# Reading an antibody interface on guanylate kinase

Guanylate kinase is the enzyme that phosphorylates GMP to GDP, and our target came from Mycoplasmatota. Its binding site spanned helical surfaces, a short strand and an acidic loop. The binder was an antibody Fv.

Target sequence: MLVLIGPSASGKTEIAKILIRDFGMKKLVTYTTRPARPGEQDGIDYHFVTVDEFKALDEAEEFVETTFYNGNYYGSRKRDVDMNKVVVLDPSGLNRLCALFGDSIVTVLLETAAETRIARMRMRGDREEDIARRISGDEAVFAPANMRRIDLVVQNNAADLKQLAADIHRFYCERMKKT

Starting design: VH: DVQLQESGPSLVKPSQTLSLTCSVTGDPSIIANLSWIRKFPGNRLEYMGYVNYEDGTNYNPSLKSRISITRDTSKNQYYLDLNSVTTEDTATYYCANYYFDYWGQGTLVTVSA VL: DIVLTQSPATLSVTPGNSVSLSCRASQSIKDALHWYQQKSHESPRLLIKYAKTLQSGIPSRFSGSGSGTDFTLSINSVETEDFGMYFCQQDYSYRKTFGGGTKLEIK

A model of the two together, with the target as the first chain:
Amino acid sequence: MLVLIGPSASGKTEIAKILIRDFGMKKLVTYTTRPARPGEQDGIDYHFVTVDEFKALDEAEEFVETTFYNGNYYGSRKRDVDMNKVVVLDPSGLNRLCALFGDSIVTVLLETAAETRIARMRMRGDREEDIARRISGDEAVFAPANMRRIDLVVQNNAADLKQLAADIHRFYCERMKKT
Amino acid sequence: DVQLQESGPSLVKPSQTLSLTCSVTGDPSIIANLSWIRKFPGNRLEYMGYVNYEDGTNYNPSLKSRISITRDTSKNQYYLDLNSVTTEDTATYYCANYYFDYWGQGTLVTVSA
Amino acid sequence: DIVLTQSPATLSVTPGNSVSLSCRASQSIKDALHWYQQKSHESPRLLIKYAKTLQSGIPSRFSGSGSGTDFTLSINSVETEDFGMYFCQQDYSYRKTFGGGTKLEIK
């Protein structure tokens, strides 16, 4: 499975979308206890489950990690981890996947200059105090000591996300041939 | 450099809520996710849970629904609430970052009638 | 939950001698095992990550070994500052757990 990691506004989400859309990869779909919103589909946007179903899976240790946010539980299931899937994670999730699945996890760090990320957040209309907090918090979260293994570092300072996605996919396919 | 400091009451009565604060000073950007750990008499350590930089939480199921971990980034403070305490909740309480390489000094909380 | 069993509970040693502390997991945790020192009236200090990786600022007389279920912390030529409690901790599960500790004391 391919794990994309990087700070806010690094382009990781857009690259994941390109990998799914153009390179035939699949999304690792999260389980949630949140009710589906209009237009959301079970098994595509989320696996929508009850609190009792979620807790039963959690008690059976079926999840990689779980979080509780805004009144709802979220978790990715261990059995859903697959060769042809991509996920965007933080360092805690990356480290847990590496511990559970070893070399079948390929990790790619997206690096983008802080100035470029600030500019992208400003273009989105983010408040300056929120931008400063996010940059500072991302520095702590994505410190090299917090990530167990990075297999490839990619510079994303340019607008050619399709080429970056192609390069990442090529690296991933080459790495998976050795497993 | 970063420093973590726990504060709150040293004595709590059974059935009450234990409420502690972790204050982060120095460079608070080093603390993205904050965990709470407690050490019981007899040196047993228990991981209690964390709050992450997106306000997501993960709690040790042994604490059931008694635990709440929250944060206020404007004050660089993190909060532990443990409700319906018993004498078995007597422990030294620590805050630490997610990977436990930065720890507070700890605060002893005694639960006693 | 993953139980970590540390042995011995107490280890008495004369400074200058070498010691080994054991941590055994109830199931395989691969290399997701970390070692901490806690001296009297101090907070825990991380010594070793991922069974074998010595942390910055930790003396080279400390080393870790093992994988799967059996792990060892070794201290070559114990110094007087090394006396205190030693804990192992796993994060193979998100339900992180600690061992019961080993007290290292002067003989």

Heavy and light chain residues carry the prefixes H: and L:, while target residues have none. Numbering is sequential along each chain. All structures and binding effects were predicted from computer models rather than measured.

## 1. L:K30R/L:Y50S

For the L:K30R/L:Y50S mutant, predicted binding shrank relative to the starting design. L:K30 in CDR-L1 had hydrogen-bonded to the L100 backbone, and L:Y50 in CDR-L2 had rested against R148. Serine removes the ring that lay against that arginine, but the mutant could not be placed reliably, and neither substitution could be singled out.

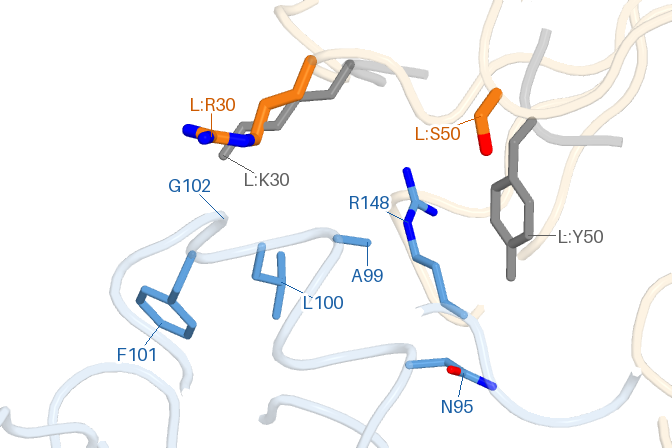
L:K30R/L:Y50S near L100 and R148, with old side chains in gray, new ones in orange and target residues in blue. The close-ups each come from a single predicted structure, whose polar contacts are dashed; a bond that most other predictions lack is treated as absent in the text.

## 2. H:Y53M/L:Y94R

Here is what H:Y53M/L:Y94R did: it lowered predicted affinity. H:Y53 had covered V141, while L:Y94 had hydrogen-bonded to D58 and leaned on E65, T66 and R96. No trustworthy pose emerged. Exchanging both rings for flexible chains may have cost shape complementarity.

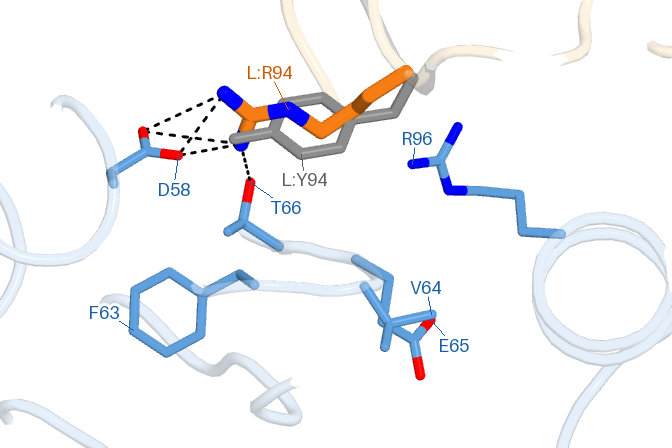
L:Y94R with D58, E65, T66 and R96.

## 3. H:D55E

Predicted binding after H:D55E was worse than that of the best design so far, still the original. H:D55 in CDR-H2 had only grazed F68 and Y69. Glutamate keeps the charge and adds one methylene, yet the binding pose became uncertain. Such faint contacts did not explain the loss.

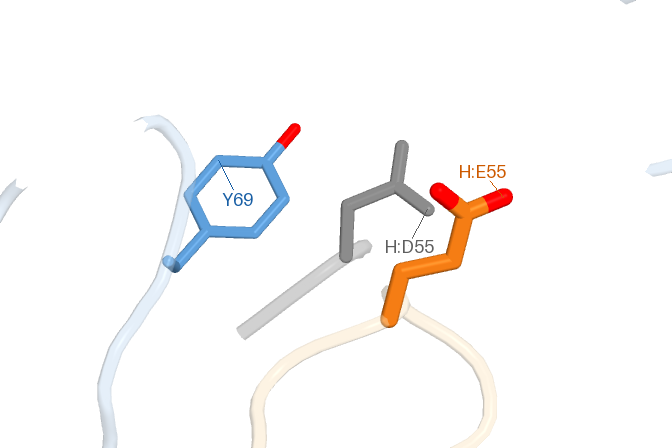
H:D55E beside Y69.

## 4. H:N58D/L:Y50F

Scoring H:N58D/L:Y50F suggested poorer binding, with no dependable model of the complex. H:N58 had hydrogen-bonded to the backbone and side chain of T66. Aspartate cannot donate a hydrogen bond as the amide can, and it brings negative charge toward an acidic loop. That was a plausible cause, though L:Y50, next to R148, also lost its hydroxyl.

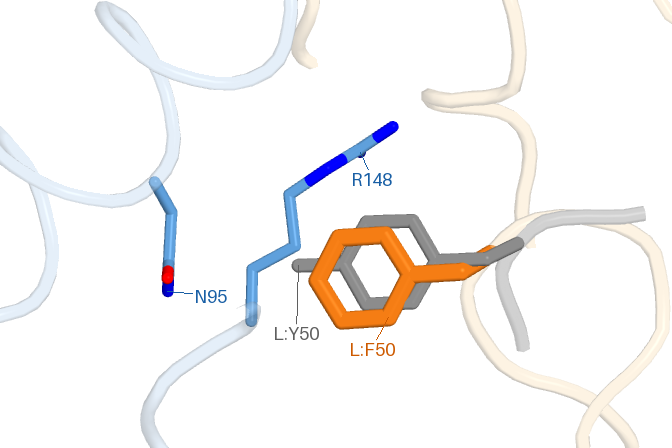
L:Y50F with N95 and R148.

## 5. L:S93G

When we introduced L:S93G, we saw much tighter predicted binding, and this became the best design so far. The CDR-L3 residue kept its backbone hydrogen bond to R96, which needs no side chain. Its neighbor L:Y94 traded packing against E65 for E61 and F63. Glycine may have let the loop settle differently in this background.

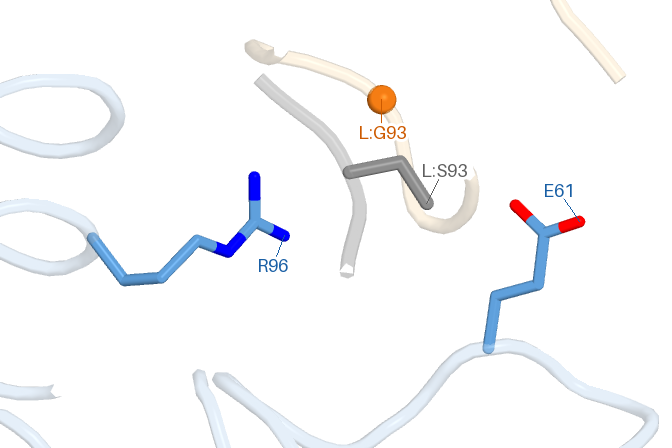
L:S93G with E61 and R96.

## 6. H:A32F

For the H:A32F mutant, predicted binding grew substantially, and the substitution was carried forward. Alanine in CDR-H1 had reached only V141, whereas phenylalanine also packed against P91 and N146. The ring probably filled spare room between the helices, burying nonpolar surface. H:Y98 gained packing with N95, although H:S29 lost a backbone hydrogen bond with A140.

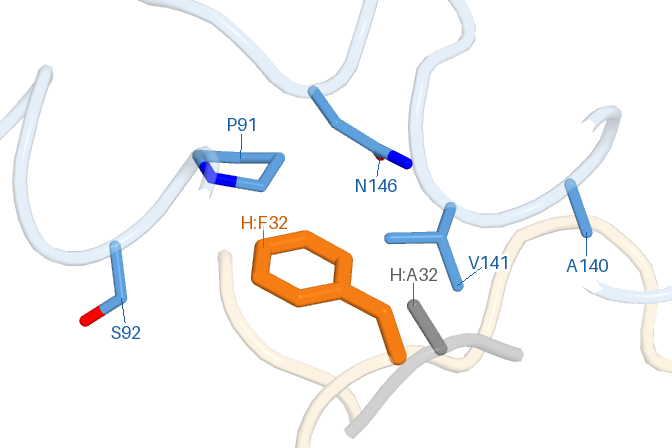
H:A32F among P91, V141 and N146.

## 7. L:D31P/L:Y50E

L:D31P/L:Y50E lowered predicted affinity. Proline gave up the salt bridge from L:D31 to R148 and made no lasting contact. Glutamate formed its own bridge to R148, replacing the tyrosine's packing, and H:Y98 lost its hydrogen bond to N95. An acid and a ring together may suit R148 better than an acid alone, though proline could also have strained CDR-L1.

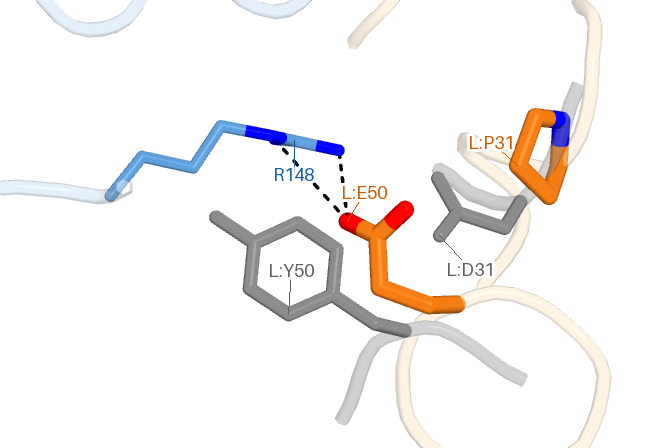
L:D31P/L:Y50E around R148.

## 8. H:I30T

Predicted binding after H:I30T was on par with that of the best design so far, which stayed unchanged. Both isoleucine and threonine merely brushed N146, so polarity probably mattered little at this edge of CDR-H1.

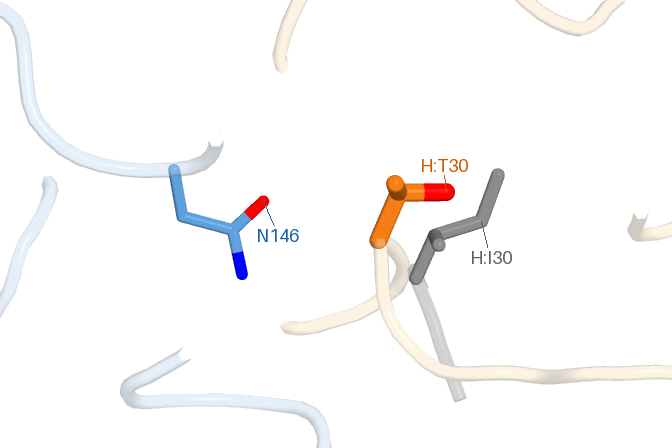
H:I30T near N146.

## 9. H:N33H/H:G56A

Scoring H:N33H/H:G56A suggested better binding, and both substitutions were kept. Position H:33 stayed in marginal contact with S92. In CDR-H2, glycine had skimmed the strand, while alanine packed against T67 and Y69. H:F32 also gained contact with S92, although H:E54 came near the like-charged D90. The added methyl offered the clearest explanation, but it was not tested alone.

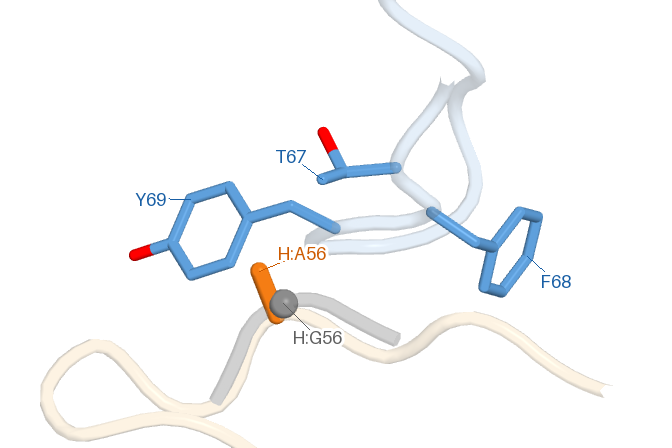
H:G56A beside T67, F68 and Y69.

## 10. H:S29N/H:Y98F

When we introduced H:S29N/H:Y98F, the prediction was much looser binding. Serine had scarcely reached A140 and V141, while asparagine packed against and hydrogen-bonded to S136. In CDR-H3, phenylalanine still met S92 but lost the tyrosine's packing and hydrogen bond with N95. The missing hydroxyl was the likelier culprit, although the pairing left that unproven.

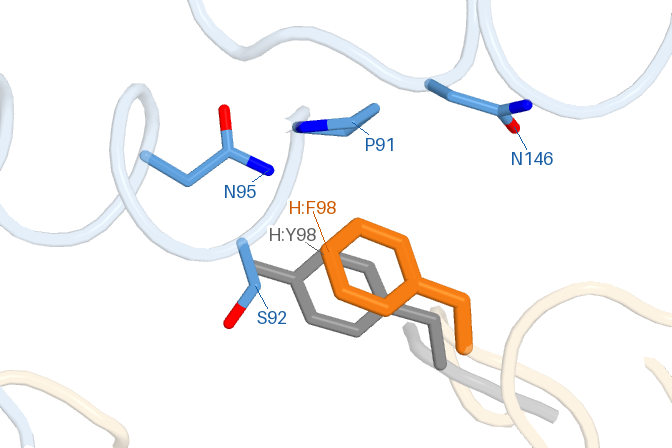
H:Y98F with S92 and N95.

## 11. H:Y50E/H:Y98A

For the H:Y50E/H:Y98A mutant, predicted binding shrank sharply, and no convincing pose remained. Alanine removed the entire ring that had engaged S92 and N95. Glutamate replaced a tyrosine lying lightly against T66 and T67, adding charge near the acidic loop. Either could have hurt.

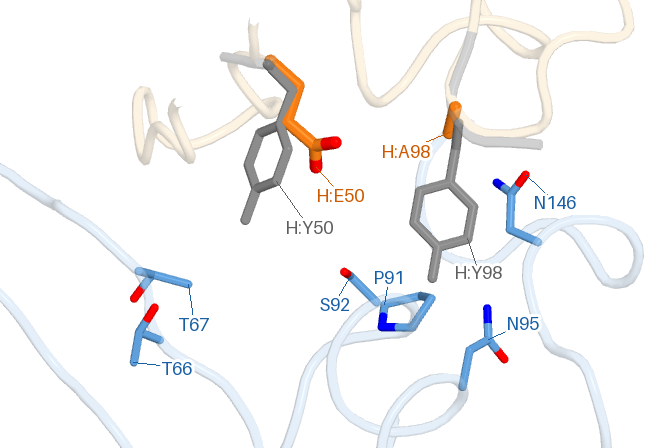
H:Y50E/H:Y98A with T66, T67, S92 and N95.

## 12. H:F32H/H:T57Y

Here is what H:F32H/H:T57Y did: it greatly lowered predicted affinity. Histidine kept V141 and N146, hydrogen-bonding to the latter, but lost phenylalanine's packing with D90, P91 and S92. H:Y57 preserved the backbone pairing with F68 and added packing there, while H:Y53 lost contact with D90. The smaller, more polar ring at H:32 probably filled its space less well, though H:T57Y may have contributed.

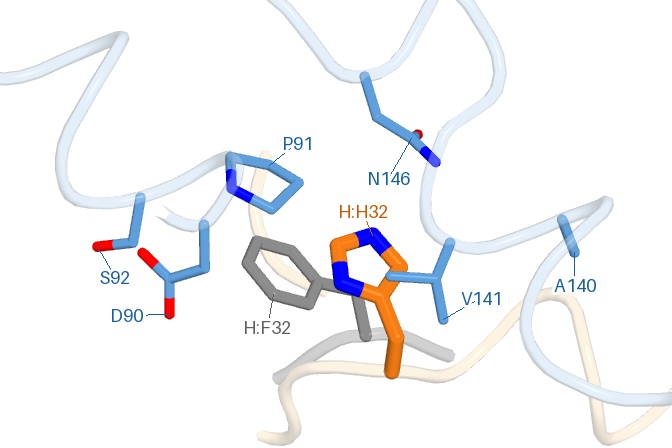
H:F32H among D90, P91, S92, V141 and N146.

## 13. H:Y99D

Predicted binding after H:Y99D matched that of the best design so far, and the substitution was not kept. Tyrosine in CDR-H3 had hydrogen-bonded to N95 and packed against N146, whereas aspartate only grazed A145 and N146. The contacts did not explain why this cost so little.

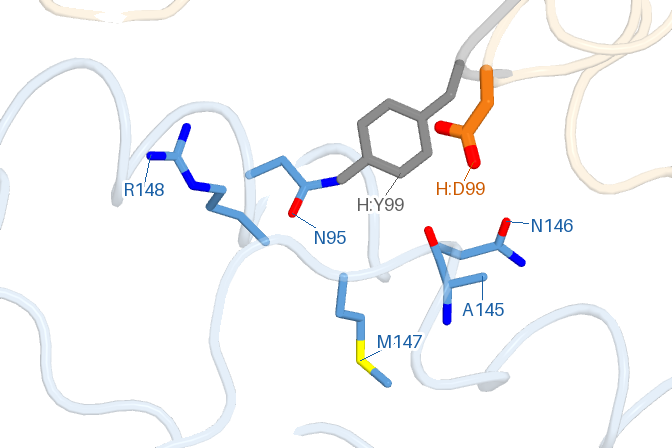
H:Y99D with N95, A145 and N146.

## 14. H:I31S/L:Y50F

Scoring H:I31S/L:Y50F suggested unchanged binding, so neither was adopted. H:31 swapped a faint contact with A140 for one with V141. Phenylalanine lay against R148 as tyrosine had, implying that the hydroxyl was dispensable. This pointed toward H:N58D as the problem in mutant 4, though the backgrounds differed.

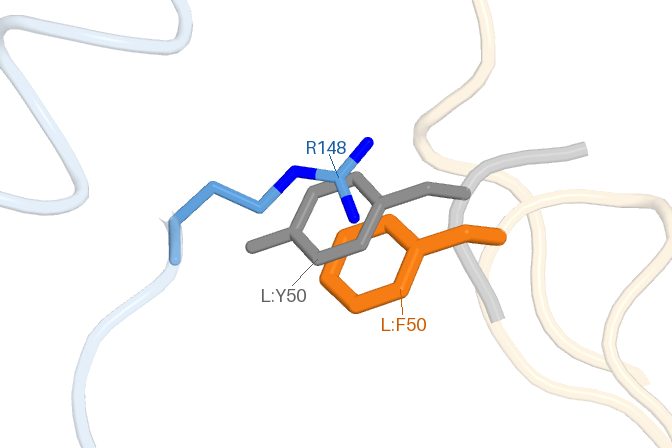
L:Y50F beside R148.

## 15. L:G93S

When we introduced L:G93S, predicted binding held steady, and glycine stayed. Restoring serine lost the backbone hydrogen bond to R96, while L:Y94 left E61 and gained V64, E65 and T66. Those contacts may have compensated. The large advantage of glycine in mutant 5 apparently depended on the rest of the design.

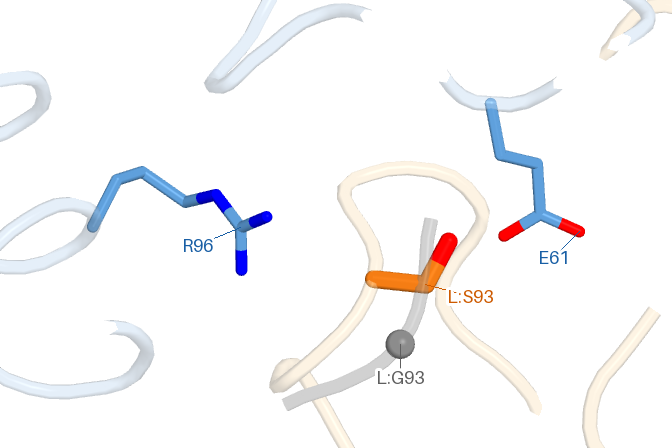
L:G93S with E61 and R96.

## 16. H:Y99W/L:Y92L

For the H:Y99W/L:Y92L mutant, predicted binding grew, and both substitutions were kept. Tryptophan gave up tyrosine's hydrogen bond to N95 but packed against both N95 and N146 and hydrogen-bonded to the A145 backbone. Leucine in CDR-L3 preserved the backbone bond to R96 and the nonpolar contact with A99 and L100. The broader indole may explain the gain, but neither change was isolated.

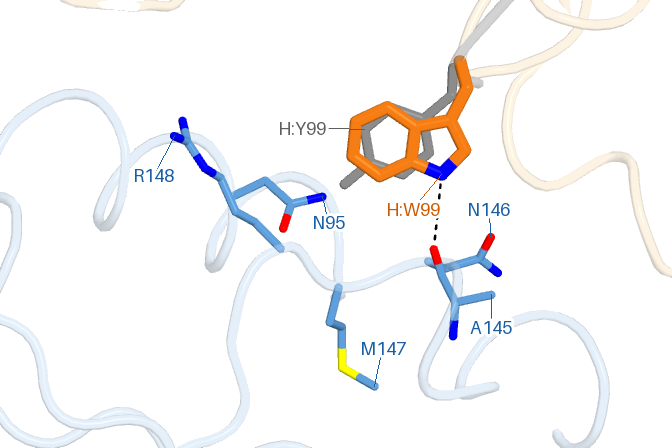
H:Y99W with N95, A145 and N146.

## What this target wants

Mutant 16 was the best design overall, carrying H:A32F/H:N33H/H:G56A/H:Y99W/L:Y92L/L:S93G. Its modelled interface was confident, and its predicted binding was far better than at the start.

Final design: VH: DVQLQESGPSLVKPSQTLSLTCSVTGDPSIIFHLSWIRKFPGNRLEYMGYVNYEDATNYNPSLKSRISITRDTSKNQYYLDLNSVTTEDTATYYCANYWFDYWGQGTLVTVSA VL: DIVLTQSPATLSVTPGNSVSLSCRASQSIKDALHWYQQKSHESPRLLIKYAKTLQSGIPSRFSGSGSGTDFTLSINSVETEDFGMYFCQQDLGYRKTFGGGTKLEIK

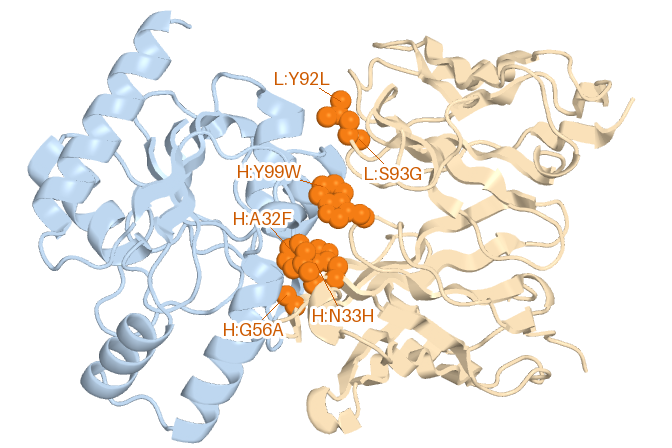
The final complex, with the target in pale blue, the binder in pale orange and side chains that differ from the start as orange spheres.

The predictions favored a nonpolar ring at H:32 against P91, S92 and V141, and tyrosine at H:98 to bond with N95. Along the strand, they favored alanine at H:56, backbone pairing between H:57 and F68, and an amide at H:58 for T66. Tryptophan suited H:99, although aspartate was tolerated.

On the light chain, the preferred designs met R148 with an acid at L:31 and a ring at L:50. They covered A99 and L100 with a hydrophobic L:92, held R96 through the CDR-L3 backbone, and kept tyrosine at L:94 beside D58. Glycine at L:93 helped in one background and was neutral in another.

The predictions argued against lengthening H:D55. With less certainty, because the substitutions came in pairs, they also disfavored new acids near the E61–T66 loop, a polar ring at H:32, and removing the hydroxyl at H:98 or the rings at H:53 and L:94.